Designing a minibinder against a hemin receptor

The target is the hemin receptor of a Verrucomicrobiae bacterium.

Target sequence: MIATELGVEPPDSEQVKLVKTCWKTLAGRRAEMVRCFYGRLFELEPSLKGSLFRDTDMEQQGKKLEDTLSFVVKGLDHFEFLVPAVGHLGQRHLEYGVKDGHYELLREALLDALRSTLGDGFGVPESGAWGATYDFLAAIMKQGPSAPARTVPGIDG

Starting binder sequence: SKIIFRLVPILYEAFFPSSYGMDPKTFKRDIREAKREVKEYLRSGDFSEEEREFLRDLLELLDRLE

The predicted pose of the binder on its target:
Amino acid sequence: MIATELGVEPPDSEQVKLVKTCWKTLAGRRAEMVRCFYGRLFELEPSLKGSLFRDTDMEQQGKKLEDTLSFVVKGLDHFEFLVPAVGHLGQRHLEYGVKDGHYELLREALLDALRSTLGDGFGVPESGAWGATYDFLAAIMKQGPSAPARTVPGIDG
Amino acid sequence: SKIIFRLVPILYEAFFPSSYGMDPKTFKRDIREAKREVKEYLRSGDFSEEEREFLRDLLELLDRLE
């Protein structure tokens, strides 16, 4: 499987269906879910509001997350666009100050926001599907935006 | 292909403010480069209409993030 080089399997086809159904059900309430996400994040780690997010326009930040999640959820069927360069992924070194603890806080806040907004529509299968989707996205984020994953065409002639 | 590299800064910016772990000038440059690549895929690629819609959605997202 292409995604095994990330160390995290992408969500399977049934999990993708659950994620898409949840997202469709949230139509009209996605901004609410995102506000809940950031509210929960700051409950879990209050220092983030005064540090990382200190001068952040949270309405604009929320729109970024909503738009990005909509794109990701819509595109989950097209693994070739999300995990294309498996052959060189085995050696990526990230020098960012982002800690694993931040990714765990995001995971908990996201699942809590979805549960709060979807209510009875968010049971164990939905939580598992979103958890798998998040873990896949987190693995991608840990690759680093400046990683030296240049495709080197044509050296072999 | 190289599309996953273009997703890394996008996903990062979705959860964290733009300056948290990346130089803003480098991020903006990377977004512009990603836009050029996506436009080339749309121009010269042999994709289904669904895949073209995905690429157009990506281009629109990149515009919003720039």
């Amino acid at each position: 499987m292409i995604a095994t080089e990330l160390g995290v399997e992408p969500p399977d086809s049934e999990q993708v269906k659950l994620v898409k159904t949840c997202w469709k059900t949230l139509a009209g309430r996605r901004a609410e879910m995102v506000r809940c996400f950031y509210g929960r994040l700051f409950e879990l780690e209050p220092s983030l509001k005064g540090s990382l997010f200190r001068d952040t326009d949270m309405e604009q930040q929320g729109k970024k997350l909503e738009d990005t999640l909509s794109f990701v959820v819509k595109g989950l069927d097209h693994f070739e666009f999300l995990v294309p360069a498996v052959g060189h992924l085995g050696q990526r070194h990230l020098e960012y100050g982002v800690k694993d603890g931040h990714y765990e806080l995001l995971r908990e806040a996201l699942l809590d926001a979805l549960r709060s907004t979807l209510g009875d529509g968010f049971g164990v299968p939905e939580s598992g599907a979103w958890g798998a989707t998040y873990d896949f996205l987190a693995a991608i984020m840990k690759q680093g935006p400046s990683a030296p994953a240049r495709t080197v065409p044509g050296i072999d002639g | 292909s190289k599309i996953i590299f273009r997703l890394v800064p996008i996903l990062y910016e979705a959860f964290f403010p733009s300056s948290y772990g990346m130089d803003p000038k480098t991020f903006k440059r990377d977004i512009r480069e990603a836009k050029r690549e996506v436009k080339e895929y749309l121009r010269s690629g042999d994709f289904s209409e669904e895949e073209r819609e995905f690429l157009r959605d990506l281009l629109e997202l990149l515009d919003r993030l720039e």

All structures and binding effects described here are model predictions, and none is an experimental finding.

Variant 1. Looking at F15Y, the predicted binding verdict was unfavorable. In the parent, here the starting design, F15 of the binder's first helix sat among target F37, L65, L106, Y134 and M141. Tyrosine kept F37, L65 and L106 but lost Y134 and M141. Binder L11 also left target L137 and I140, while binder F5 reached target A85. The added hydroxyl was probably hard to accommodate in so nonpolar a pocket, and phenylalanine stayed.

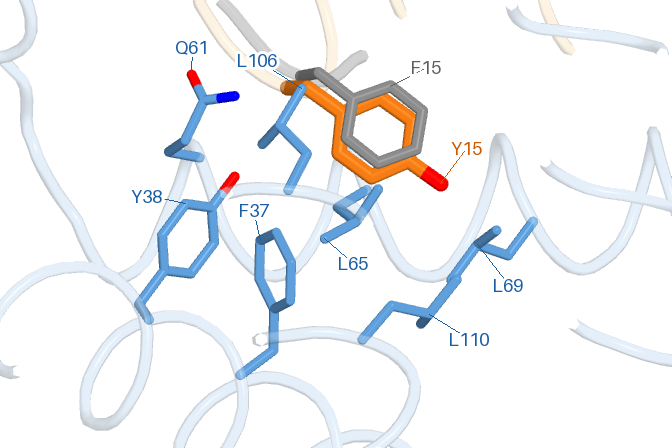
F15Y, with the old side chain in gray, the new one in orange and target residues, including F37, L65 and L106, in blue. In every panel, a dashed line is a polar contact in that particular model; the text counts only contacts that most of the models share.

Variant 2. For D57V, the modelled consequence was that binding worsened. D57, on the binder's third helix, had lain against target F71 and K74 and formed a salt bridge with the lysine. Valine made no lasting contact, and the bridge from binder E53 to K74 disappeared too. Binder L11 lost target I140 and M141, although binder F15 and F16 made new contacts. Target K74 appeared to favor an acidic partner, so D57 was retained.

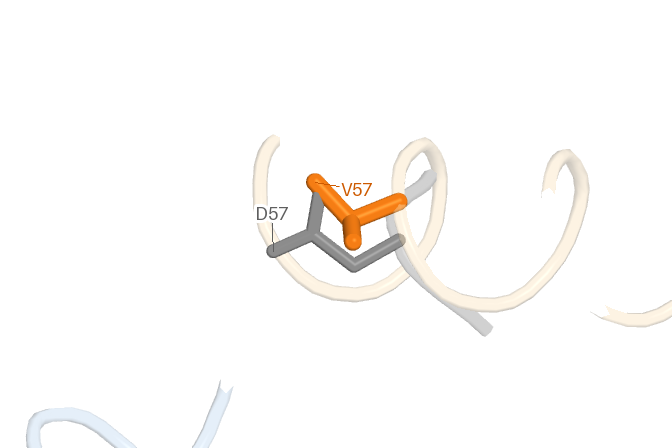
D57V, with the old binder laid onto the new pose and no target residue close enough to be drawn.

Variant 3. With L58V, the predicted affinity of the binder for the target fell. Both side chains touched target F71, but farther along the third helix, binder L61 and R64 lost contact with target D67, and binder L65 with target K64. Valine is shorter than leucine and less suited to a helix, so it may have changed how this helix lay against the target. The parent kept leucine.

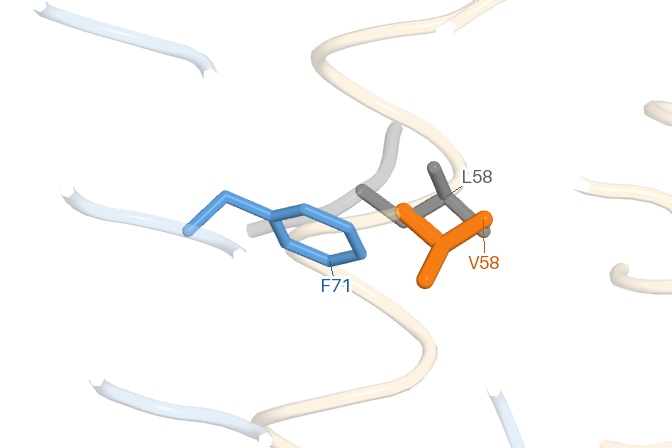
L58V beside target F71.

Variant 4. With F16I, the modelled association with the target seemed to improve. In the loop after the binder's first helix, F16 had contacted target L52, V98, H102 and L106. Isoleucine exchanged V98 for F53, and the binder shifted. The backbone of binder F15 gained a hydrogen bond to target Y38, while binder L11 lost target L137 and I140 and binder P17 lost target L52. A smaller hydrophobic side chain may have let the loop settle more comfortably. This variant became the parent.

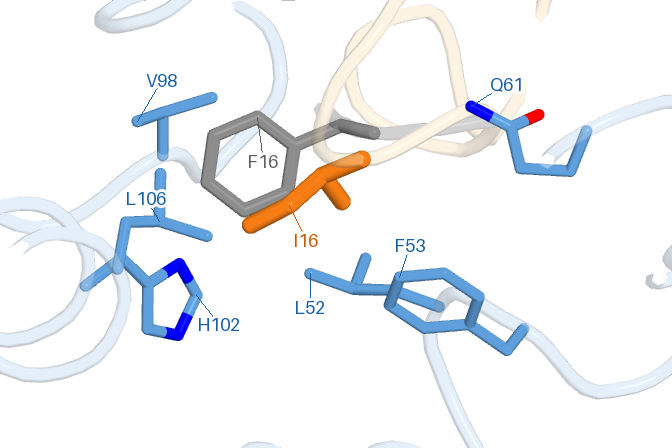
F16I among target L52, F53, V98, H102 and L106.

Variant 5. For Y41Q, the predicted verdict on binding was neutral. Position 41 lay on the binder's second helix, where neither tyrosine nor glutamine had a persistent contact with the target. That probably explains why trading an aromatic ring for a polar amide mattered so little. The substitution was not carried forward.

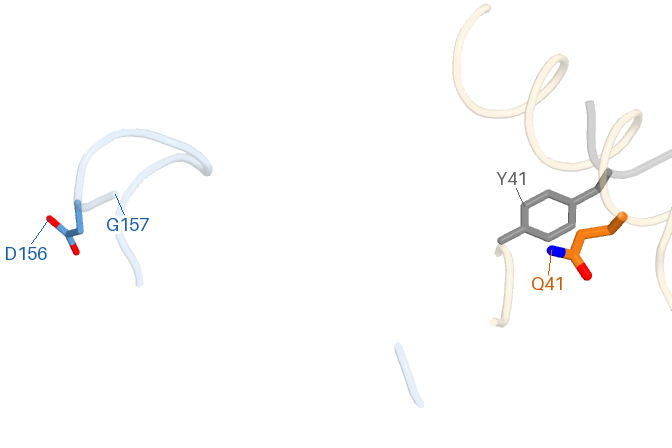
Y41Q with target D156 and G157.

Variant 6. The computed consequence of E13W was weaker binding. E13, near the end of the binder's first helix, had made a backbone hydrogen bond to target Q61, whereas tryptophan only grazed that residue. The binder moved, its I16 losing target H102 and its Y20 gaining target L52. Because the bond came from the backbone, the large ring presumably broke it indirectly, by repositioning the helix. Glutamate stayed.

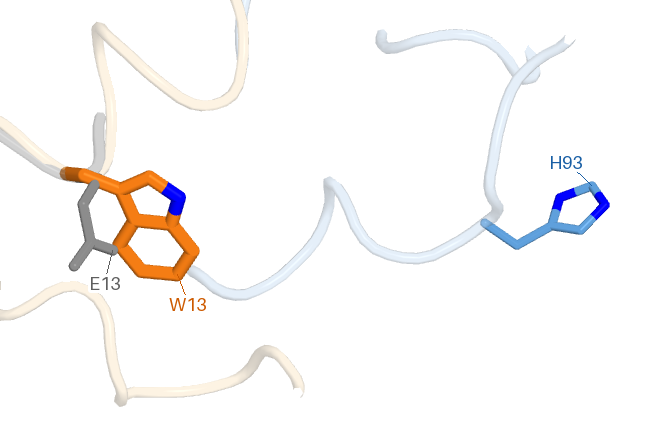
E13W near target H93.

Variant 7. With R64L, predicted affinity dropped. R64, near the end of the binder's third helix, had rested against target D67, and in the starting design the two had formed a salt bridge. Leucine scarcely reached D67. A long, positively charged side chain likely suited this acidic neighbor better than a shorter nonpolar one, and arginine was kept.

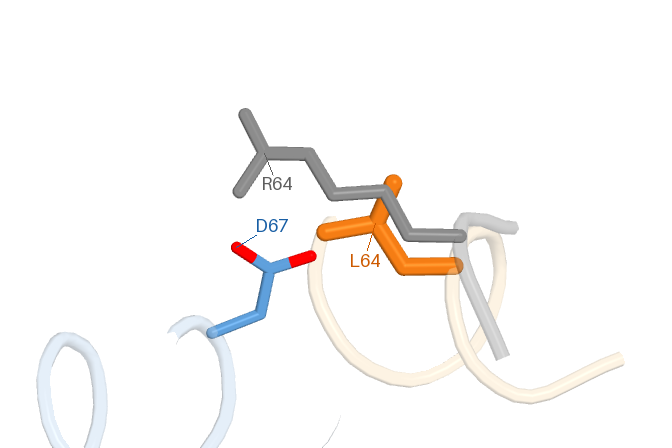
R64L beside target D67.

Variant 8. With V8A, the binder's association with the target appeared to strengthen in the model. In the parent, V8 of the first helix only brushed target L82 and L89. The binder shifted, and alanine lay against target M141 and Q143. Binder S1 gained a hydrogen bond to the backbone of target L82, binder I3 met the same leucine, and binder I4 met target P84. The smaller side chain probably allowed the helix to seat more closely. V8A joined F16I in the new parent.

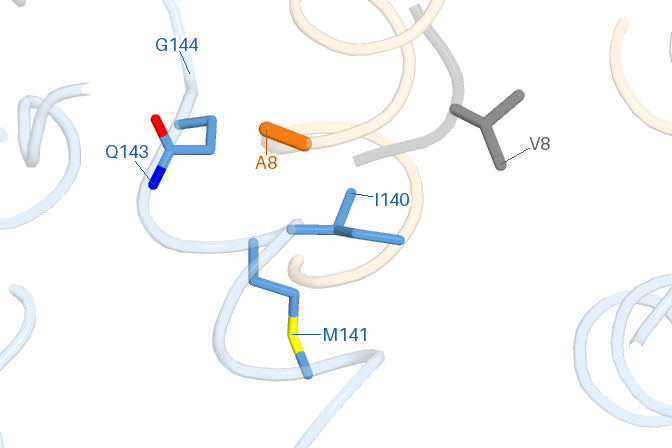
V8A with target I140, M141, Q143 and G144, the old binder laid onto the new pose.

Variant 9. Looking at E50S, the predicted effect on binding was neutral. E50, on the binder's third helix, had leaned on target H78, which serine hardly touched. Binder F15 also lost target Y134. The contact with H78 seemed to contribute little, but serine offered no clear advantage and the parent was unchanged.

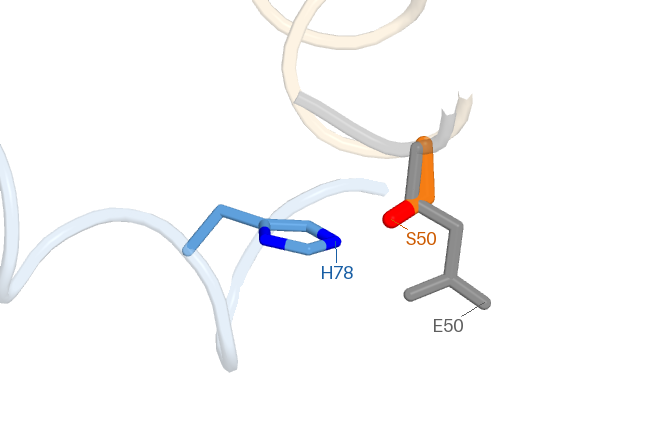
E50S beside target H78.

Variant 10. For L7V/I10V/L55H, the modelled consequence was that binding improved. On the binder's first helix, L7 had only a faint contact with target F79 and L82 and valine had no stable one, while position 10 had none before or after. On the third helix, H55 lay against target F81, as leucine had. Binder E50 gained F81, binder F47 lost it, and the hydrogen bond from binder S1 disappeared. These contacts did not explain the gain, and no single substitution could be credited. All three passed into the new parent.

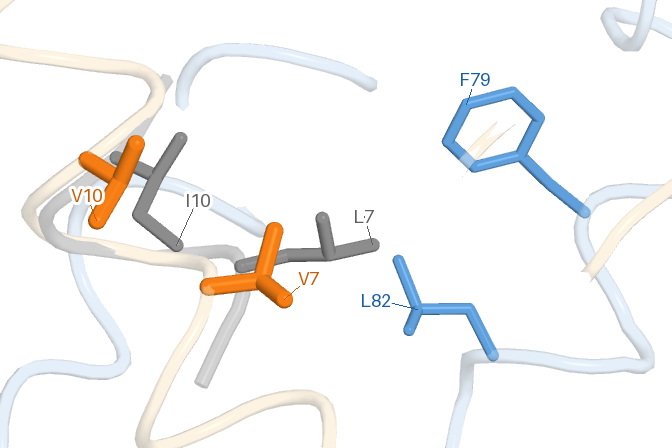
The L7V/I10V substitutions, with target F79 and L82.

Variant 11. With F54H, predicted affinity fell sharply. F54, on the binder's third helix, had occupied a patch formed by target F71, G75, H78, F79, F81 and L82. Histidine retained only F71 and G75, and the binder shifted. Its I3, I4 and E50 lost target L82, I140 and F81, respectively, though its Y12 reached target H93. The smaller, more polar ring was probably a poor substitute on this largely hydrophobic surface, so F54 remained.

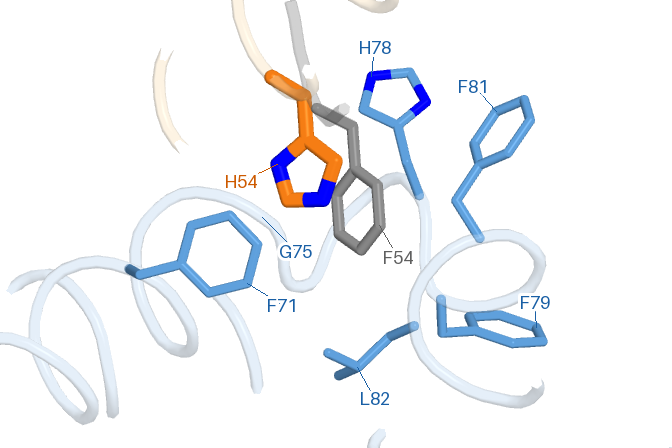
F54H among target F71, G75, H78, F79, F81 and L82.

Variant 12. With E13I, the modelled association seemed to deteriorate severely. The backbone hydrogen bond to target Q61 was lost, and in a shifted pose the isoleucine met target L89 and H93. Binder F15 lost target M141, binder I16 lost target L106, and binder E50 lost target F81. New contacts from binder Y12 and D30 did not appear to compensate. Taken with E13W, this suggested that a bulky hydrophobic residue here pulls the helix out of position. The parent kept glutamate.

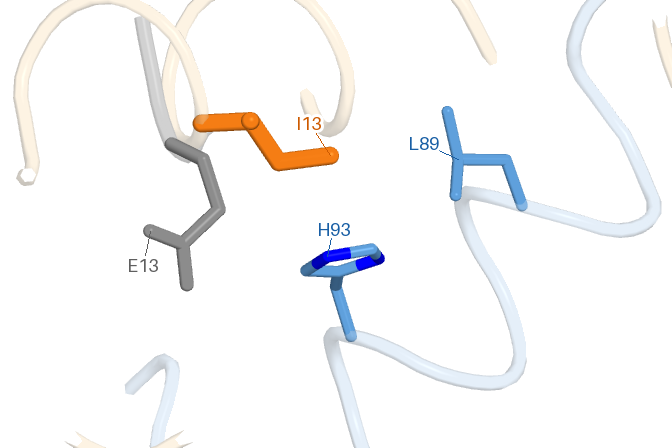
E13I with target L89 and H93.

Variant 13. For E50D, the predicted binding verdict was neutral. Aspartate preserved both the negative charge and the binder's contacts with target H78 and F81. Together with E50S, this implied that position 50 tolerated shorter polar side chains. The substitution was not adopted.

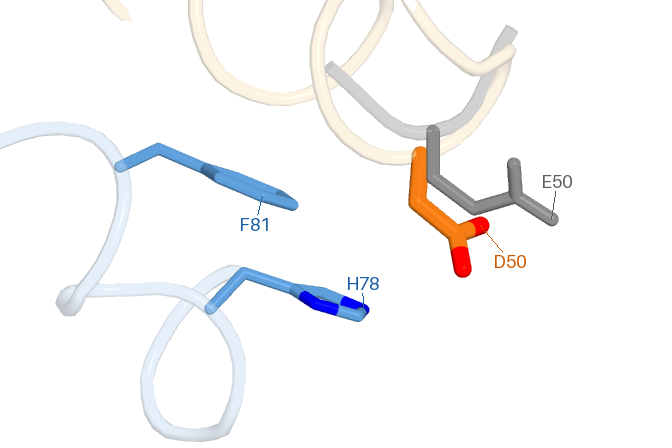
E50D beside target H78 and F81.

Variant 14. The computed consequence of Y12L was that binding held. Y12, on the binder's first helix, had contacted target Y103 and M141, and leucine kept both while adding V98. Binder Y20 gained target Y96, but binder I4, L11 and F15 lost target V83, M141 and F37, respectively. The gains and losses may have balanced, and an aromatic ring did not seem essential here. Tyrosine stayed in the parent.

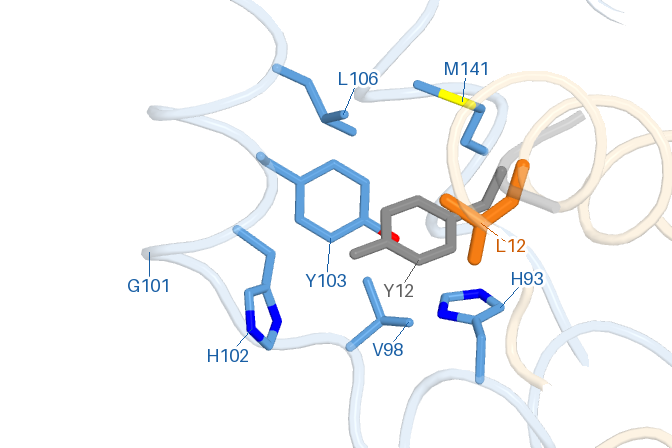
Y12L among target residues including V98, Y103 and M141.

Variant 15. With E50S/E53K/L58F, all on the binder's third helix, predicted affinity fell steeply. S50 kept only a light touch on target H78 and F81. E53 had formed a salt bridge with target K74, and lysine instead put a positive charge beside it. F58 contacted target F71, as leucine had. Binder I3 and I4 lost target L82 and I140, respectively, while binder A8 gained I140. Charge repulsion was a plausible contributor, but its effect could not be separated from that of the larger ring at 58. None of the three was kept.

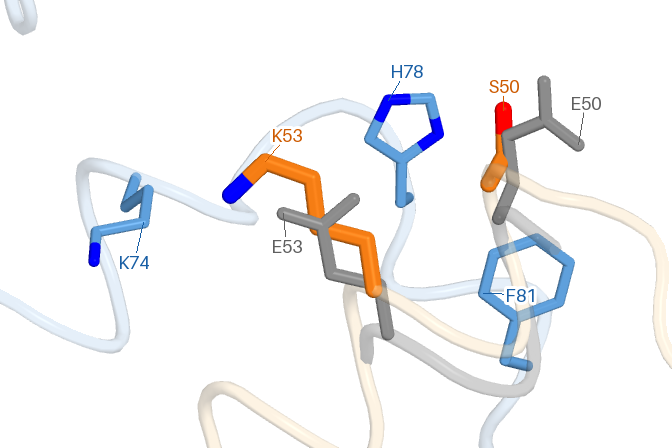
The E50S/E53K substitutions, with target K74, H78 and F81.

Variant 16. With Y12L/E50S/L58F, association seemed to weaken greatly in the model. Binder L12 kept target Y103 and M141, S50 only skimmed target H78 and F81, and F58 still met target F71. Target I140 passed from binder I4 to A8, and binder Y20 gained target Y96. Y12L and E50S had each been neutral alone, the latter in an earlier parent, so suspicion fell on L58F, which variant 15 also carried. The ring may have been too bulky, although it was never tested by itself. The parent stood.

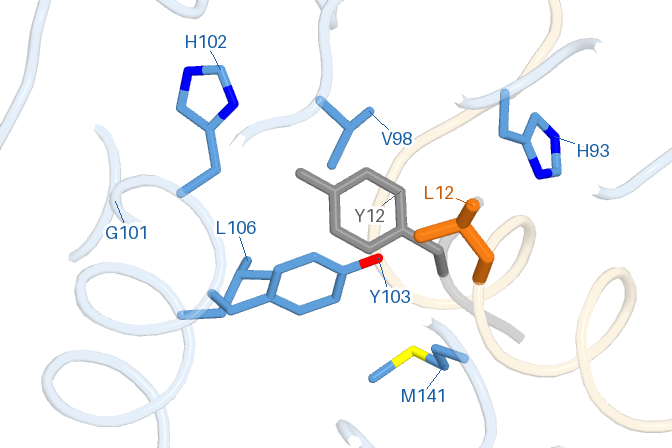
The Y12L substitution of this variant, with target residues including Y103 and M141.

Variant 17. Looking at F5I/S19N/E51L, the predicted verdict was strongly unfavorable. F5, on the binder's first helix, had rested on target Q143, while isoleucine found no regular partner. In the loop, S19 had no lasting contact and asparagine merely brushed target L52, R54 and T56. On the third helix, L51 touched target F81, as glutamate had. The binder shifted, its I3 and I4 leaving target L82 and its I4 also leaving V83. Loosening the start of the first helix may have been costly, but no one substitution could be blamed, and none was retained.

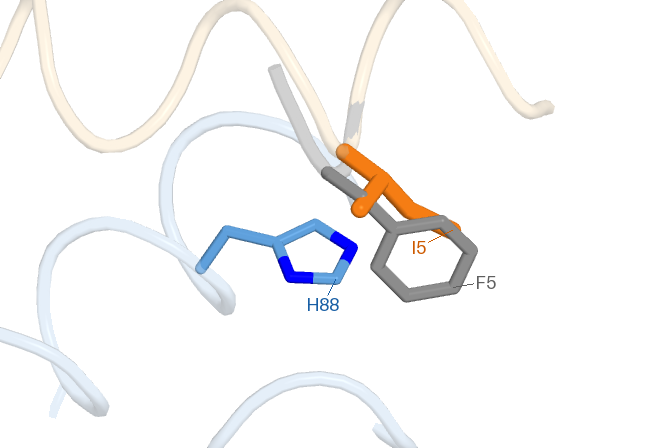
The F5I substitution with target H88, the old binder laid onto the new pose.

Variant 18. For I4F, the modelled consequence was that binding stayed about the same. Near the start of the binder's first helix, phenylalanine met the same target residues as isoleucine, namely L82, V83, P84, I140 and Q143, and binder A8 gained I140. This site apparently had room for a larger hydrophobic group but did not reward it. Isoleucine was kept.

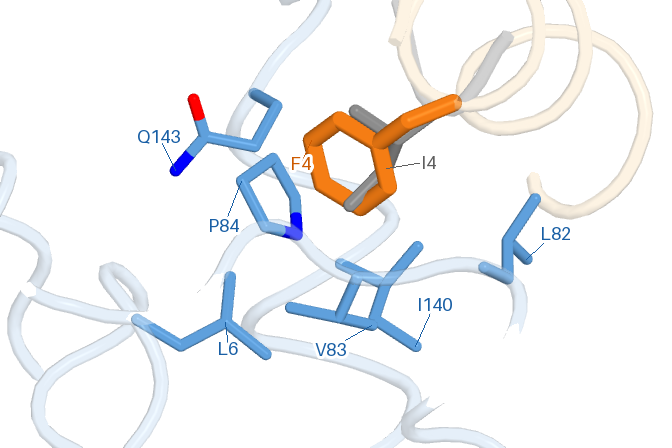
I4F among target L82, V83, P84, I140 and Q143.

The best design overall was variant 10, which carried L7V/V8A/I10V/F16I/L55H relative to the start. It was predicted to bind far better than the starting design, and its interface was modelled with confidence.

Final binder sequence: SKIIFRVAPVLYEAFIPSSYGMDPKTFKRDIREAKREVKEYLRSGDFSEEEREFHRDLLELLDRLE

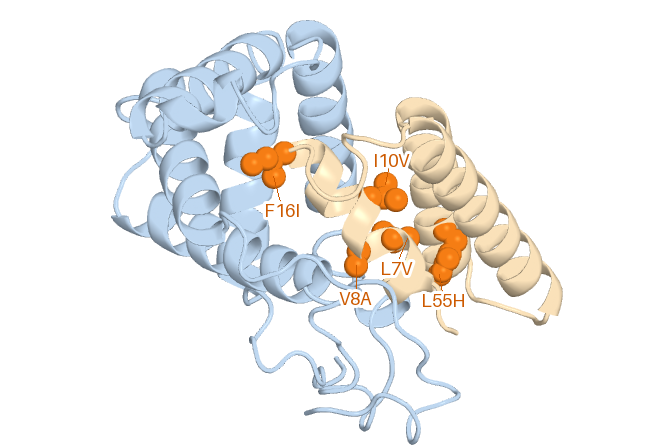
The final complex, with the target in pale blue, the binder in pale orange and the side chains that differ from the start as orange spheres.

The predictions favored a binder that met this target with two helices and a loop. On the first helix, they favored phenylalanine at 15, in the pocket of target F37, L65, L106, Y134 and M141, with the backbone of binder residues 13 to 15 hydrogen bonded to target Y38 and Q61. They preferred glutamate at 13, a small alanine at 8 and, in the loop, isoleucine at 16 against target L48, L52, F53 and L106. Position 4 accepted isoleucine or phenylalanine, and position 12 tyrosine or leucine.

On the third helix, the predictions favored phenylalanine at 54 over the patch from target F71 to L82, and leucine at 58 beside F71. They also favored complementary charges, with binder D57, and probably E53, facing target K74 and binder R64 near target D67. Position 50 was forgiving, while V7, V10 and H55 were supported only as a set. The changes they argued against were more polar rings at 15 or 54, bulky hydrophobic residues at 13, nonpolar replacements at 57 or 64, and valine at 58. Less certainly, since these appeared only in combinations, they also disfavored phenylalanine at 58 and lysine at 53.